# Varying a minibinder against a DUF2384 domain-containing protein

The target was a DUF2384 domain-containing protein from Actinomycetes, possibly a single domain of it.

Target sequence: MSAIIATTGLKAYNDSIRRPVPEIVNDLRTVLGAKLVAYIAGVTETRTVREWAEASRRPAPTAEDRLRLTHRIVTLIGQSEGERVVPTWFQGMNPQLSDRSPARVLHEDDFDEAAPRVLAAANAFVGA

Starting binder sequence: NSDAGLTPEEKKRKAKKIEHLLKSANAGQMKDVLNGYKLTKETIEYLMKRLGPEDVEKFKKYLQ

A model of the two together, with the target as the first chain:
Amino acid sequence: MSAIIATTGLKAYNDSIRRPVPEIVNDLRTVLGAKLVAYIAGVTETRTVREWAEASRRPAPTAEDRLRLTHRIVTLIGQSEGERVVPTWFQGMNPQLSDRSPARVLHEDDFDEAAPRVLAAANAFVGA
Amino acid sequence: NSDAGLTPEEKKRKAKKIEHLLKSANAGQMKDVLNGYKLTKETIEYLMKRLGPEDVEKFKKYLQ
């Protein structure tokens, strides 16, 4: 069990840094919906999400960081619990995040501060 | 995704994950979570005892 969980986490990390942004975004909008993806990435329009998925627009570096972390977490939780519950996890208030949702933390906080907290919350959820 | 055949400890861990997801879930999200799992009557009863009254009413609606 622990070795399988560790391998899944490593695969999620490796996929998040190796795959082209359009593939990442297409996976994300399929699982989370374009509106939630836009919110997490810090843009207001789902058109922007579509353009990223179609490779007709590149995200800013901060948006790309949020997209790649989100993809890592989607893969991590999705492989543990199934993809159907992942949007709910991102949107639900999380006691480990002072009752803010993971999506809200990624949206509102500086990425360098948000990323380790949200990732720790995802790992705690999977390991519970 | 059925919890049949899980040990009591494993069922409790799964139920806690489901409880976490449901505490702030709207009606659509609750349906998504519950449709993703095949829960035994035992686990459903456990969740009903842990949820607040408002969440229990939403839960009962989607079990029908």

All structures and outcomes here were computed, so each verdict reflects a predicted interface and not a measured affinity.

## Asn35Glu

Let's begin in the binder's second helix, where Asn35Glu was predicted to be helpful relative to the starting design. The asparagine had only grazed the target's Arg84. Glutamate lay against that arginine and formed a salt bridge with it, and the binder's Asp32, about a helical turn away, gained a salt bridge to it too. The likely benefit was a patch of negative charge facing a positive side chain. This design became the incumbent, the best so far and the basis for the next mutation.

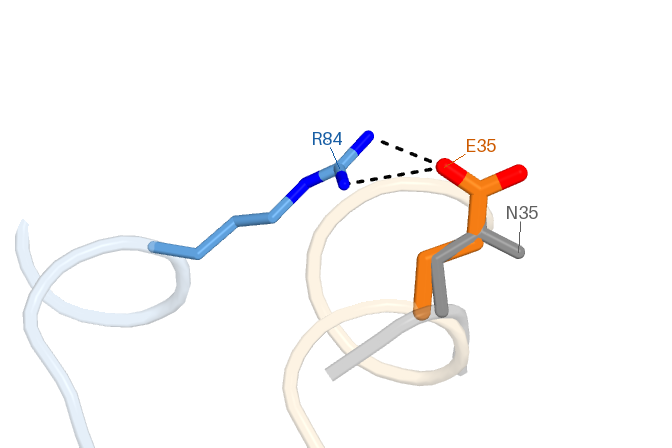
Asn35Glu beside the target's Arg84, with the old side chain in gray, the new one in orange and the target in blue. Throughout, dashed lines are the polar contacts of just the one model drawn; only those that persist from model to model count as bonds in the text.

## Tyr37Lys

Two residues along, Tyr37Lys was predicted to be harmful. Tyrosine had hydrogen-bonded to the target's Glu81 and rested against both Glu81 and Val85. You might expect a lysine to pair with that glutamate, but it hardly met either residue, and the binder's Ser24 stopped packing against the target's Met93. Apparently a complementary charge could not replace a well-placed ring and hydroxyl. The tyrosine stayed.

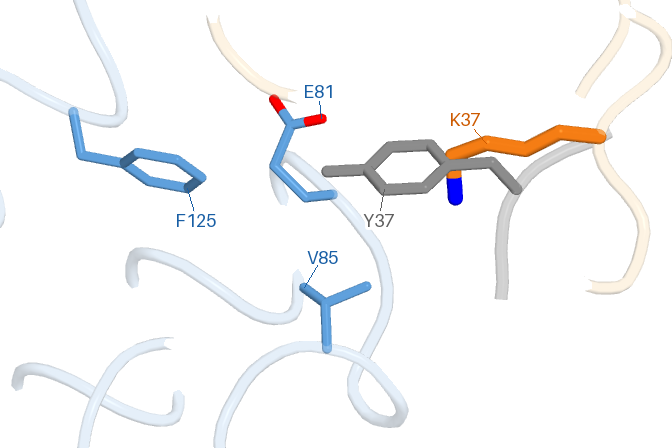
Tyr37Lys with the target's Glu81, Val85 and Phe125.

## Leu21Phe

In the binder's first helix, Leu21Phe came out as harmful in the prediction and was not kept. Leucine had sat against a largely hydrophobic target surface made of Val85, Thr88, Trp89 and Phe125, and phenylalanine touched the same residues. Nearby, the binder's Ser24 lost its hydrogen bond to the target's Met93 backbone and picked up contact with Gly92. Perhaps the larger, stiffer ring fitted this surface less comfortably.

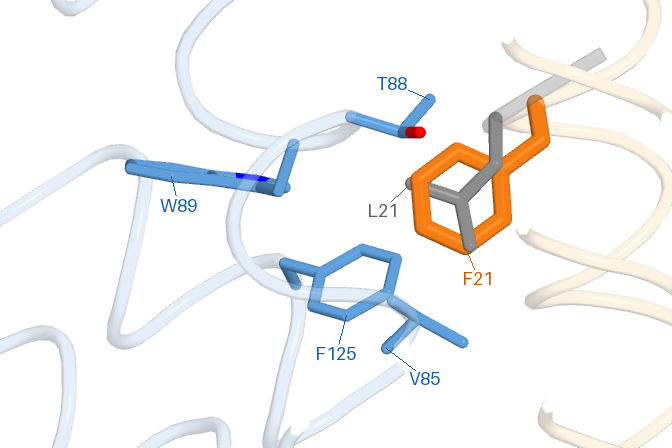
Leu21Phe among the target's Val85, Thr88, Trp89 and Phe125.

## His20Phe

Next door, His20Phe was predicted to be harmful. Phenylalanine preserved histidine's contact with the target's Phe125 and reached Pro95 as well, while the binder's Ser24 traded its hydrogen bond to the target's Met93 backbone for contact with Gly92. Notice that added packing did not make a better design. The contacts left the cause unclear, though a wholly nonpolar ring may have suited this spot poorly. The incumbent stood.

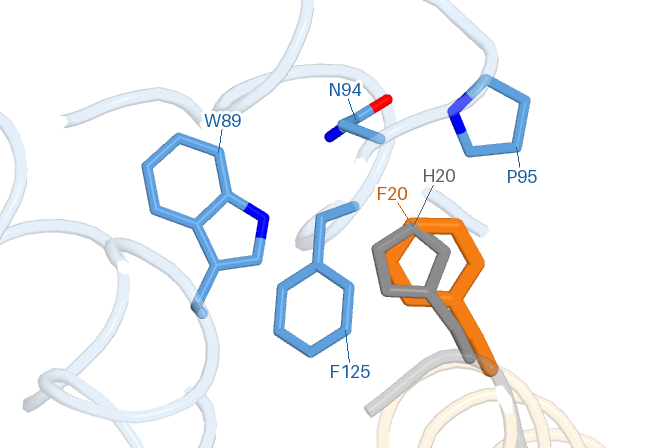
His20Phe near the target's Trp89, Asn94, Pro95 and Phe125.

## Tyr37Asn

Back on the second helix, Tyr37Asn was predicted to be very harmful. Tyrosine had supplied a hydrogen bond to the target's Glu81 and packing against Glu81 and Val85. With asparagine, the binder could not be placed reliably, so there were no new contacts to interpret. A plausible reading is that this short side chain lacked the reach and surface of tyrosine, which was retained.

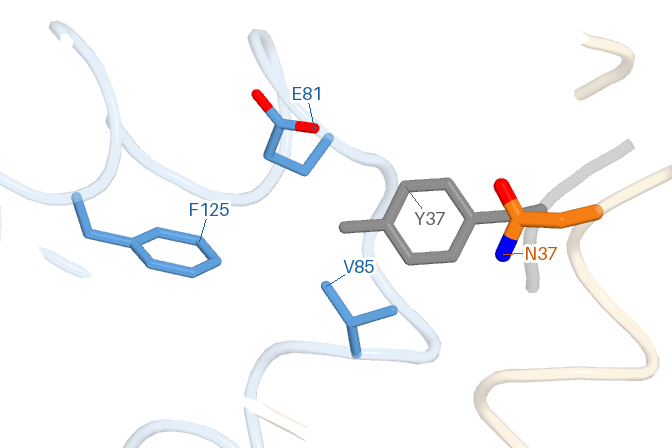
Tyr37Asn with the target's Glu81, Val85 and Phe125.

## Gly36Asn

Gly36Asn, in the same helix, was predicted to be helpful. Glycine, having no side chain, had only brushed the target's Arg84 and Val85. Asparagine settled against both and hydrogen-bonded to the backbone of the target's Glu81. The binder's Asp32 also gained packing against Arg84, as did its Val33 against Val85.

There were costs: the binder's Tyr37 stopped packing against the target's Glu81 and Val85, and its Ser24 against Met93. Filling an underused spot with a hydrogen-bonding group seems to have outweighed them. This design, carrying Glu35 and Asn36, became the incumbent.

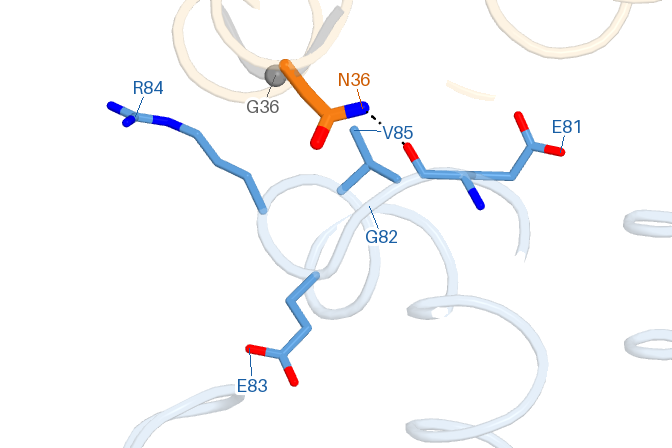
Gly36Asn alongside the target's stretch from Glu81 to Val85.

## Leu39Pro

In a binder loop, the mutation Leu39Pro was predicted to be helpful. Neither residue made lasting contact with the target, so the contacts did not explain the gain. Proline restricts the backbone and might have steadied the loop beyond the second helix, but that is conjecture. Pro39 joined Glu35 and Asn36 in the incumbent.

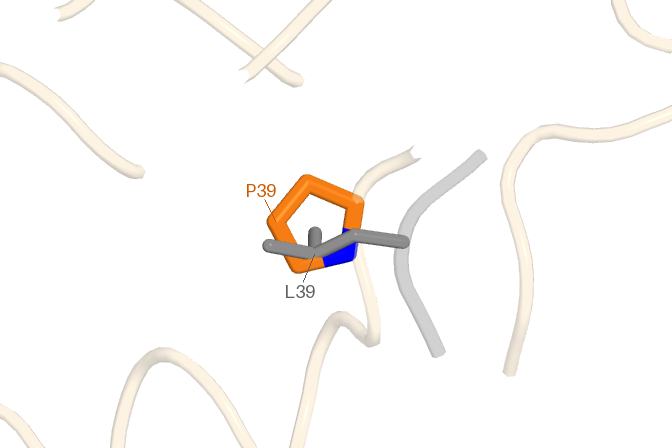
Leu39Pro, with no target residue close enough to be drawn.

## His20Asn

The prediction for His20Asn, in the first helix, was that it would be harmful. Histidine had leaned on the target's Phe125, whereas asparagine found no consistent partner, probably because it was too short. The binder's Lys17 gained a hydrogen bond to the Phe125 backbone, but that evidently did not compensate, and histidine stayed.

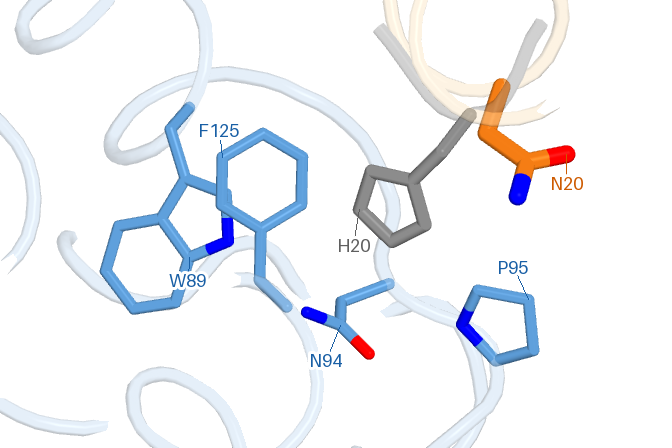
His20Asn near the target's Trp89, Asn94, Pro95 and Phe125.

## Arg13Val

Earlier in that helix, Arg13Val was predicted to be harmless, leaving the design about level with the incumbent. Both the long, charged arginine and the small, branched valine lay against the target's Ala128, which suggests that this contact needed neither charge nor length. With no clear gain, the mutation was not carried forward.

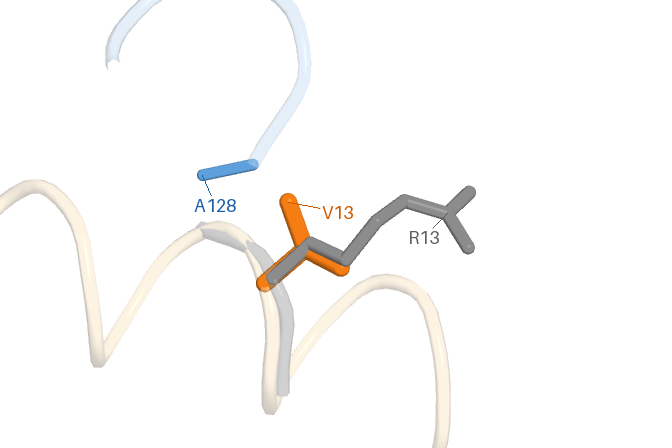
Arg13Val beside the target's Ala128.

## Gln29Leu

Gln29Leu, in the second helix, was predicted to be severely harmful. Glutamine had done two jobs, packing against the target's Thr88 and hydrogen-bonding to its Gln91. Leucine managed only the packing, and the binder's Ser24 exchanged its hydrogen bond to the target's Met93 backbone for contact with Gly92. The site appeared to want glutamine's particular polar tip, which the incumbent kept.

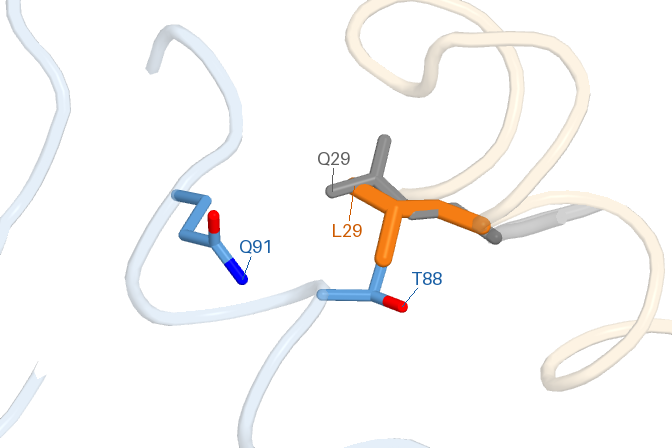
Gln29Leu with the target's Thr88 and Gln91.

## Lys17Phe

A strongly harmful effect was predicted for Lys17Phe, in the first helix. Consider what lysine had been doing. It lay along the target's Glu81, Phe125 and Ala128, formed a salt bridge with Glu81 and hydrogen-bonded to the backbone of Val126. A phenylalanine side chain can make neither polar interaction. The binder took a different pose, with the ring against the target's Tyr13 and Arg72, suggesting that lysine had anchored the original arrangement. The design was set aside.

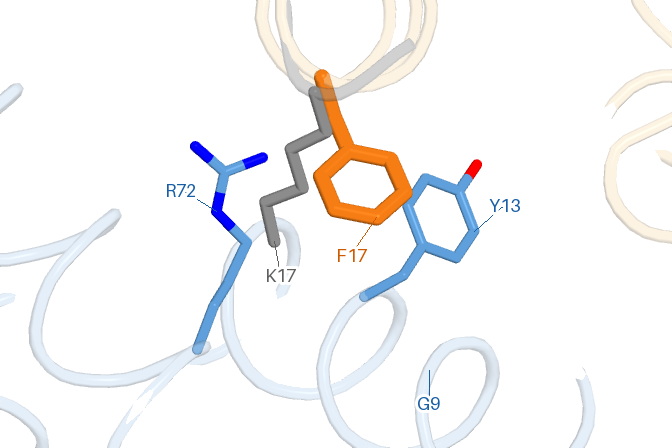
Lys17Phe with the target's Gly9, Tyr13 and Arg72, the old binder laid onto the new pose.

## Asn1Glu

At the binder's amino terminus, Asn1Glu was predicted to be harmless, with no real change either way. Neither side chain held a contact with the target, so the added negative charge presumably had nothing there to pair with. The incumbent kept its asparagine.

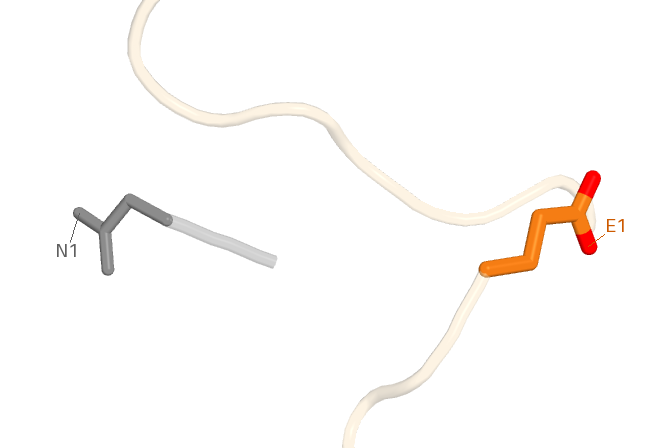
Asn1Glu, with the old binder laid onto the new pose and no target residue near enough to draw.

## Lys17Ser

Lys17Ser was predicted to be very harmful. The salt bridge to the target's Glu81, the hydrogen bond to its Val126 backbone and the surrounding packing all disappeared. The binder sat differently, with serine touching the target's Tyr13. Polarity alone was apparently insufficient without lysine's length and charge, and the incumbent was unchanged.

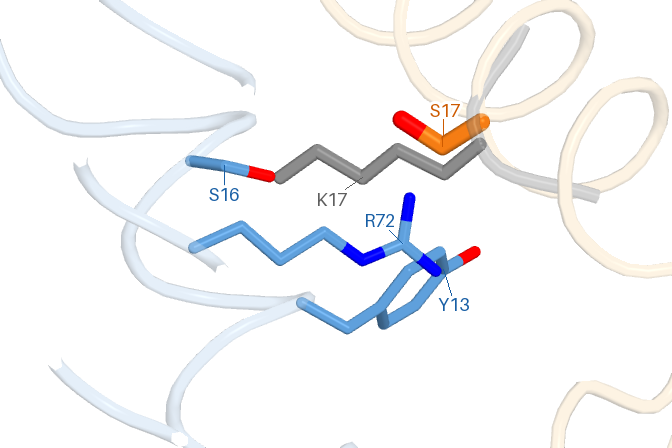
Lys17Ser with the target's Tyr13, Ser16 and Arg72, the old binder laid onto the new pose.

## Gln29His

On the second helix, Gln29His emerged from the prediction as highly harmful. Yet histidine kept both the contact with the target's Thr88 and the hydrogen bond to Gln91, and even added packing against Gln91. The binder's Ser24 again lost its bond to the target's Met93 backbone and touched Gly92. These changes did not readily account for so large a penalty. Possibly a rigid ring could reach Gln91 only in a less favorable geometry than the flexible glutamine, which stayed.

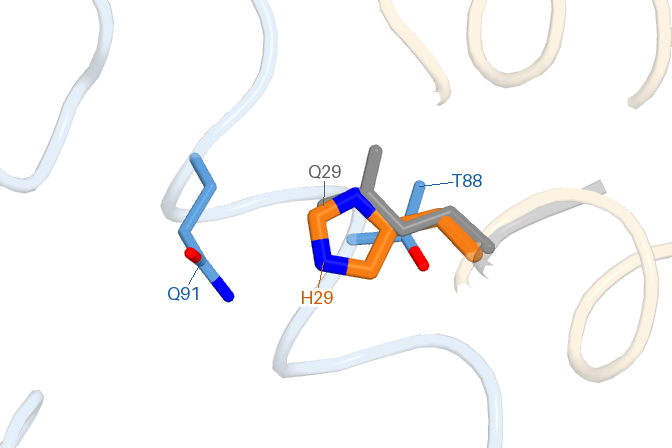
Gln29His with the target's Thr88 and Gln91.

## His20Gln

His20Gln was predicted to be harmless, roughly matching the incumbent without replacing it. Glutamine maintained the first helix's contact with the target's Phe125 at this position and added Pro95. The binder's Lys17 gained a hydrogen bond to the Phe125 backbone, while its Ser24 lost the one to the target's Met93, so that loss did not always bring a penalty. Set beside phenylalanine and asparagine, glutamine suggested that position 20 preferred polarity combined with enough reach.

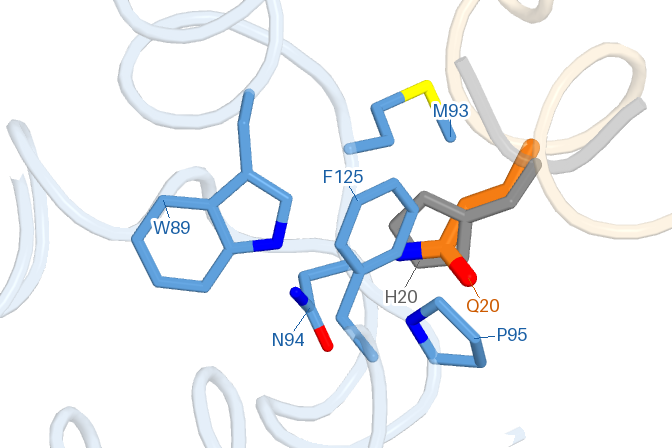
His20Gln near the target's Trp89, Met93, Asn94, Pro95 and Phe125.

## Asp32Trp

For Asp32Trp, in the second helix, the predicted effect was very harmful. Aspartate had rested against the target's Arg84 and formed a salt bridge with it. The tryptophan design yielded no dependable placement and was dropped. Lost charge, added bulk or both could have been responsible, and this mutation could not separate them.

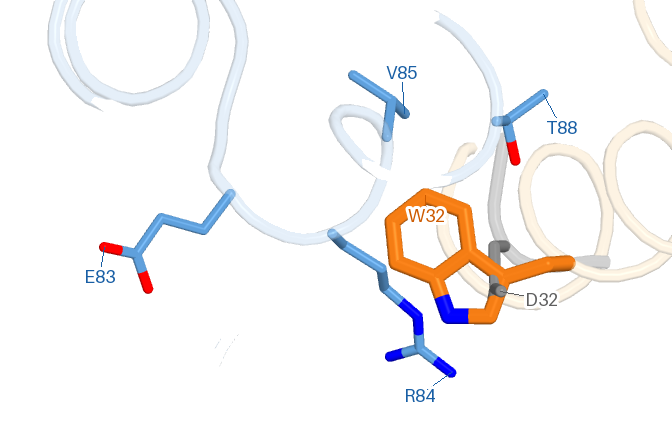
Asp32Trp laid onto the earlier design's pose, with the target's Glu83, Arg84, Val85 and Thr88.

## Glu35Asp

A turn further on, Glu35Asp was predicted to be harmless, an essentially neutral exchange. The shorter acid preserved both the packing and the salt bridge with the target's Arg84, although the binder's Lys31 now had its own positive charge near that arginine. Together with the original asparagine, this implied that charge mattered more than length at position 35. Glutamate remained in the incumbent.

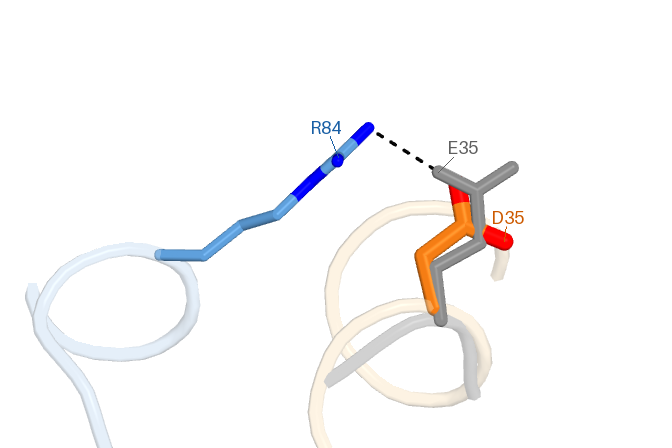
Glu35Asp beside the target's Arg84.

## Lys17Met

In the first helix, Lys17Met was predicted to be severely harmful. Methionine resembles lysine in being long and flexible, but lacks the charged tip that had engaged the target's Glu81 and Val126 backbone. It held no persistent contact, the pose shifted, and the binder's Asn36 lost its packing against the target's Arg84. Shape alone seemed unable to do lysine's work, and the incumbent stood.

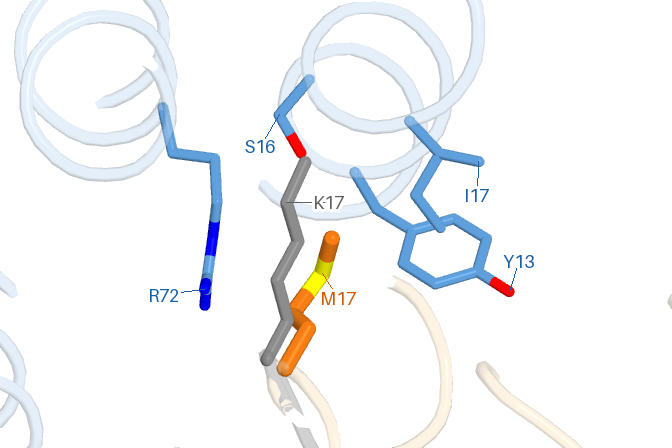
Lys17Met with the target's Tyr13, Ser16, Ile17 and Arg72, the old binder laid onto the new pose.

## Lys17Tyr

The mutation Lys17Tyr was predicted to be very harmful. No trustworthy pose emerged, so its contacts could not be read. Tyrosine can donate a hydrogen bond, but it is bulky and cannot reproduce lysine's salt bridge to the target's Glu81. As with the other replacements here, losing the positive charge was a likely cause, and lysine stayed.

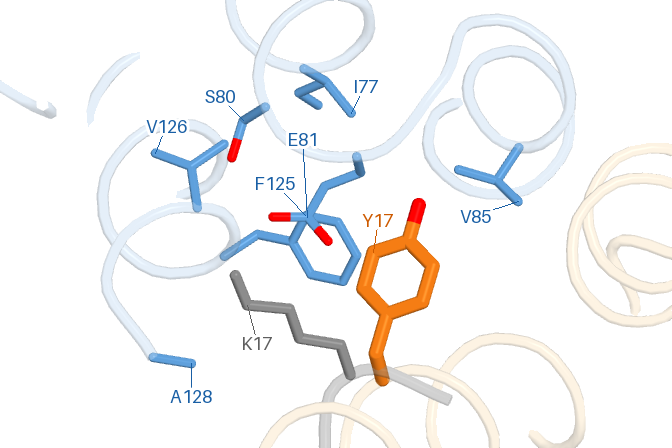
Lys17Tyr laid onto the earlier design's pose, with target residues including Glu81, Phe125, Val126 and Ala128.

## The resulting design and what the target wants

The best design overall combined Asn35Glu, Gly36Asn and Leu39Pro. It was predicted to be far better than the start, and its interface was modelled with confidence.

Its sequence: NSDAGLTPEEKKRKAKKIEHLLKSANAGQMKDVLENYKPTKETIEYLMKRLGPEDVEKFKKYLQ

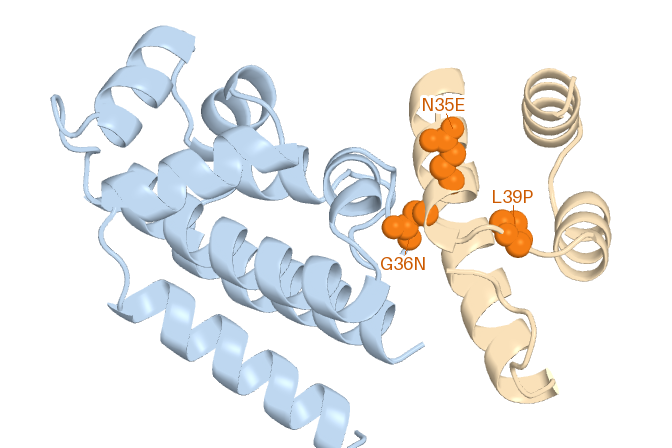
The whole final complex, with the target in pale blue, the binder in pale orange and the side chains that differ from the start as orange spheres.

So what should you take away? On the binder's first helix, the predictions favored lysine at position 17, linking the target's Glu81 and Val126 backbone. They preferred leucine to phenylalanine at 21, against the target's Val85, Thr88, Trp89 and Phe125. At 20 they favored histidine or glutamine, polar and long enough to reach Phe125.

On the second helix, they favored glutamine at 29, facing the target's Thr88 and Gln91, and acids around the target's Arg84: aspartate at 32 and either acid at 35. Asparagine at 36 and tyrosine at 37 both hydrogen-bonded to the target's Glu81, and proline was preferred in the loop at 39. The binder's Ser24 and Val33 also made contacts but were never varied, while positions 1 and 13 each tolerated the one replacement tried.

Above all, the predictions argued against removing the binder's charge at 17, replacing Gln29, putting tryptophan at 32 or shortening Tyr37. They also disfavored phenylalanine at 20 and 21, even where it kept or extended the packing. This target appeared to reward well-placed charges and hydrogen bonds around a hydrophobic center more than added bulk.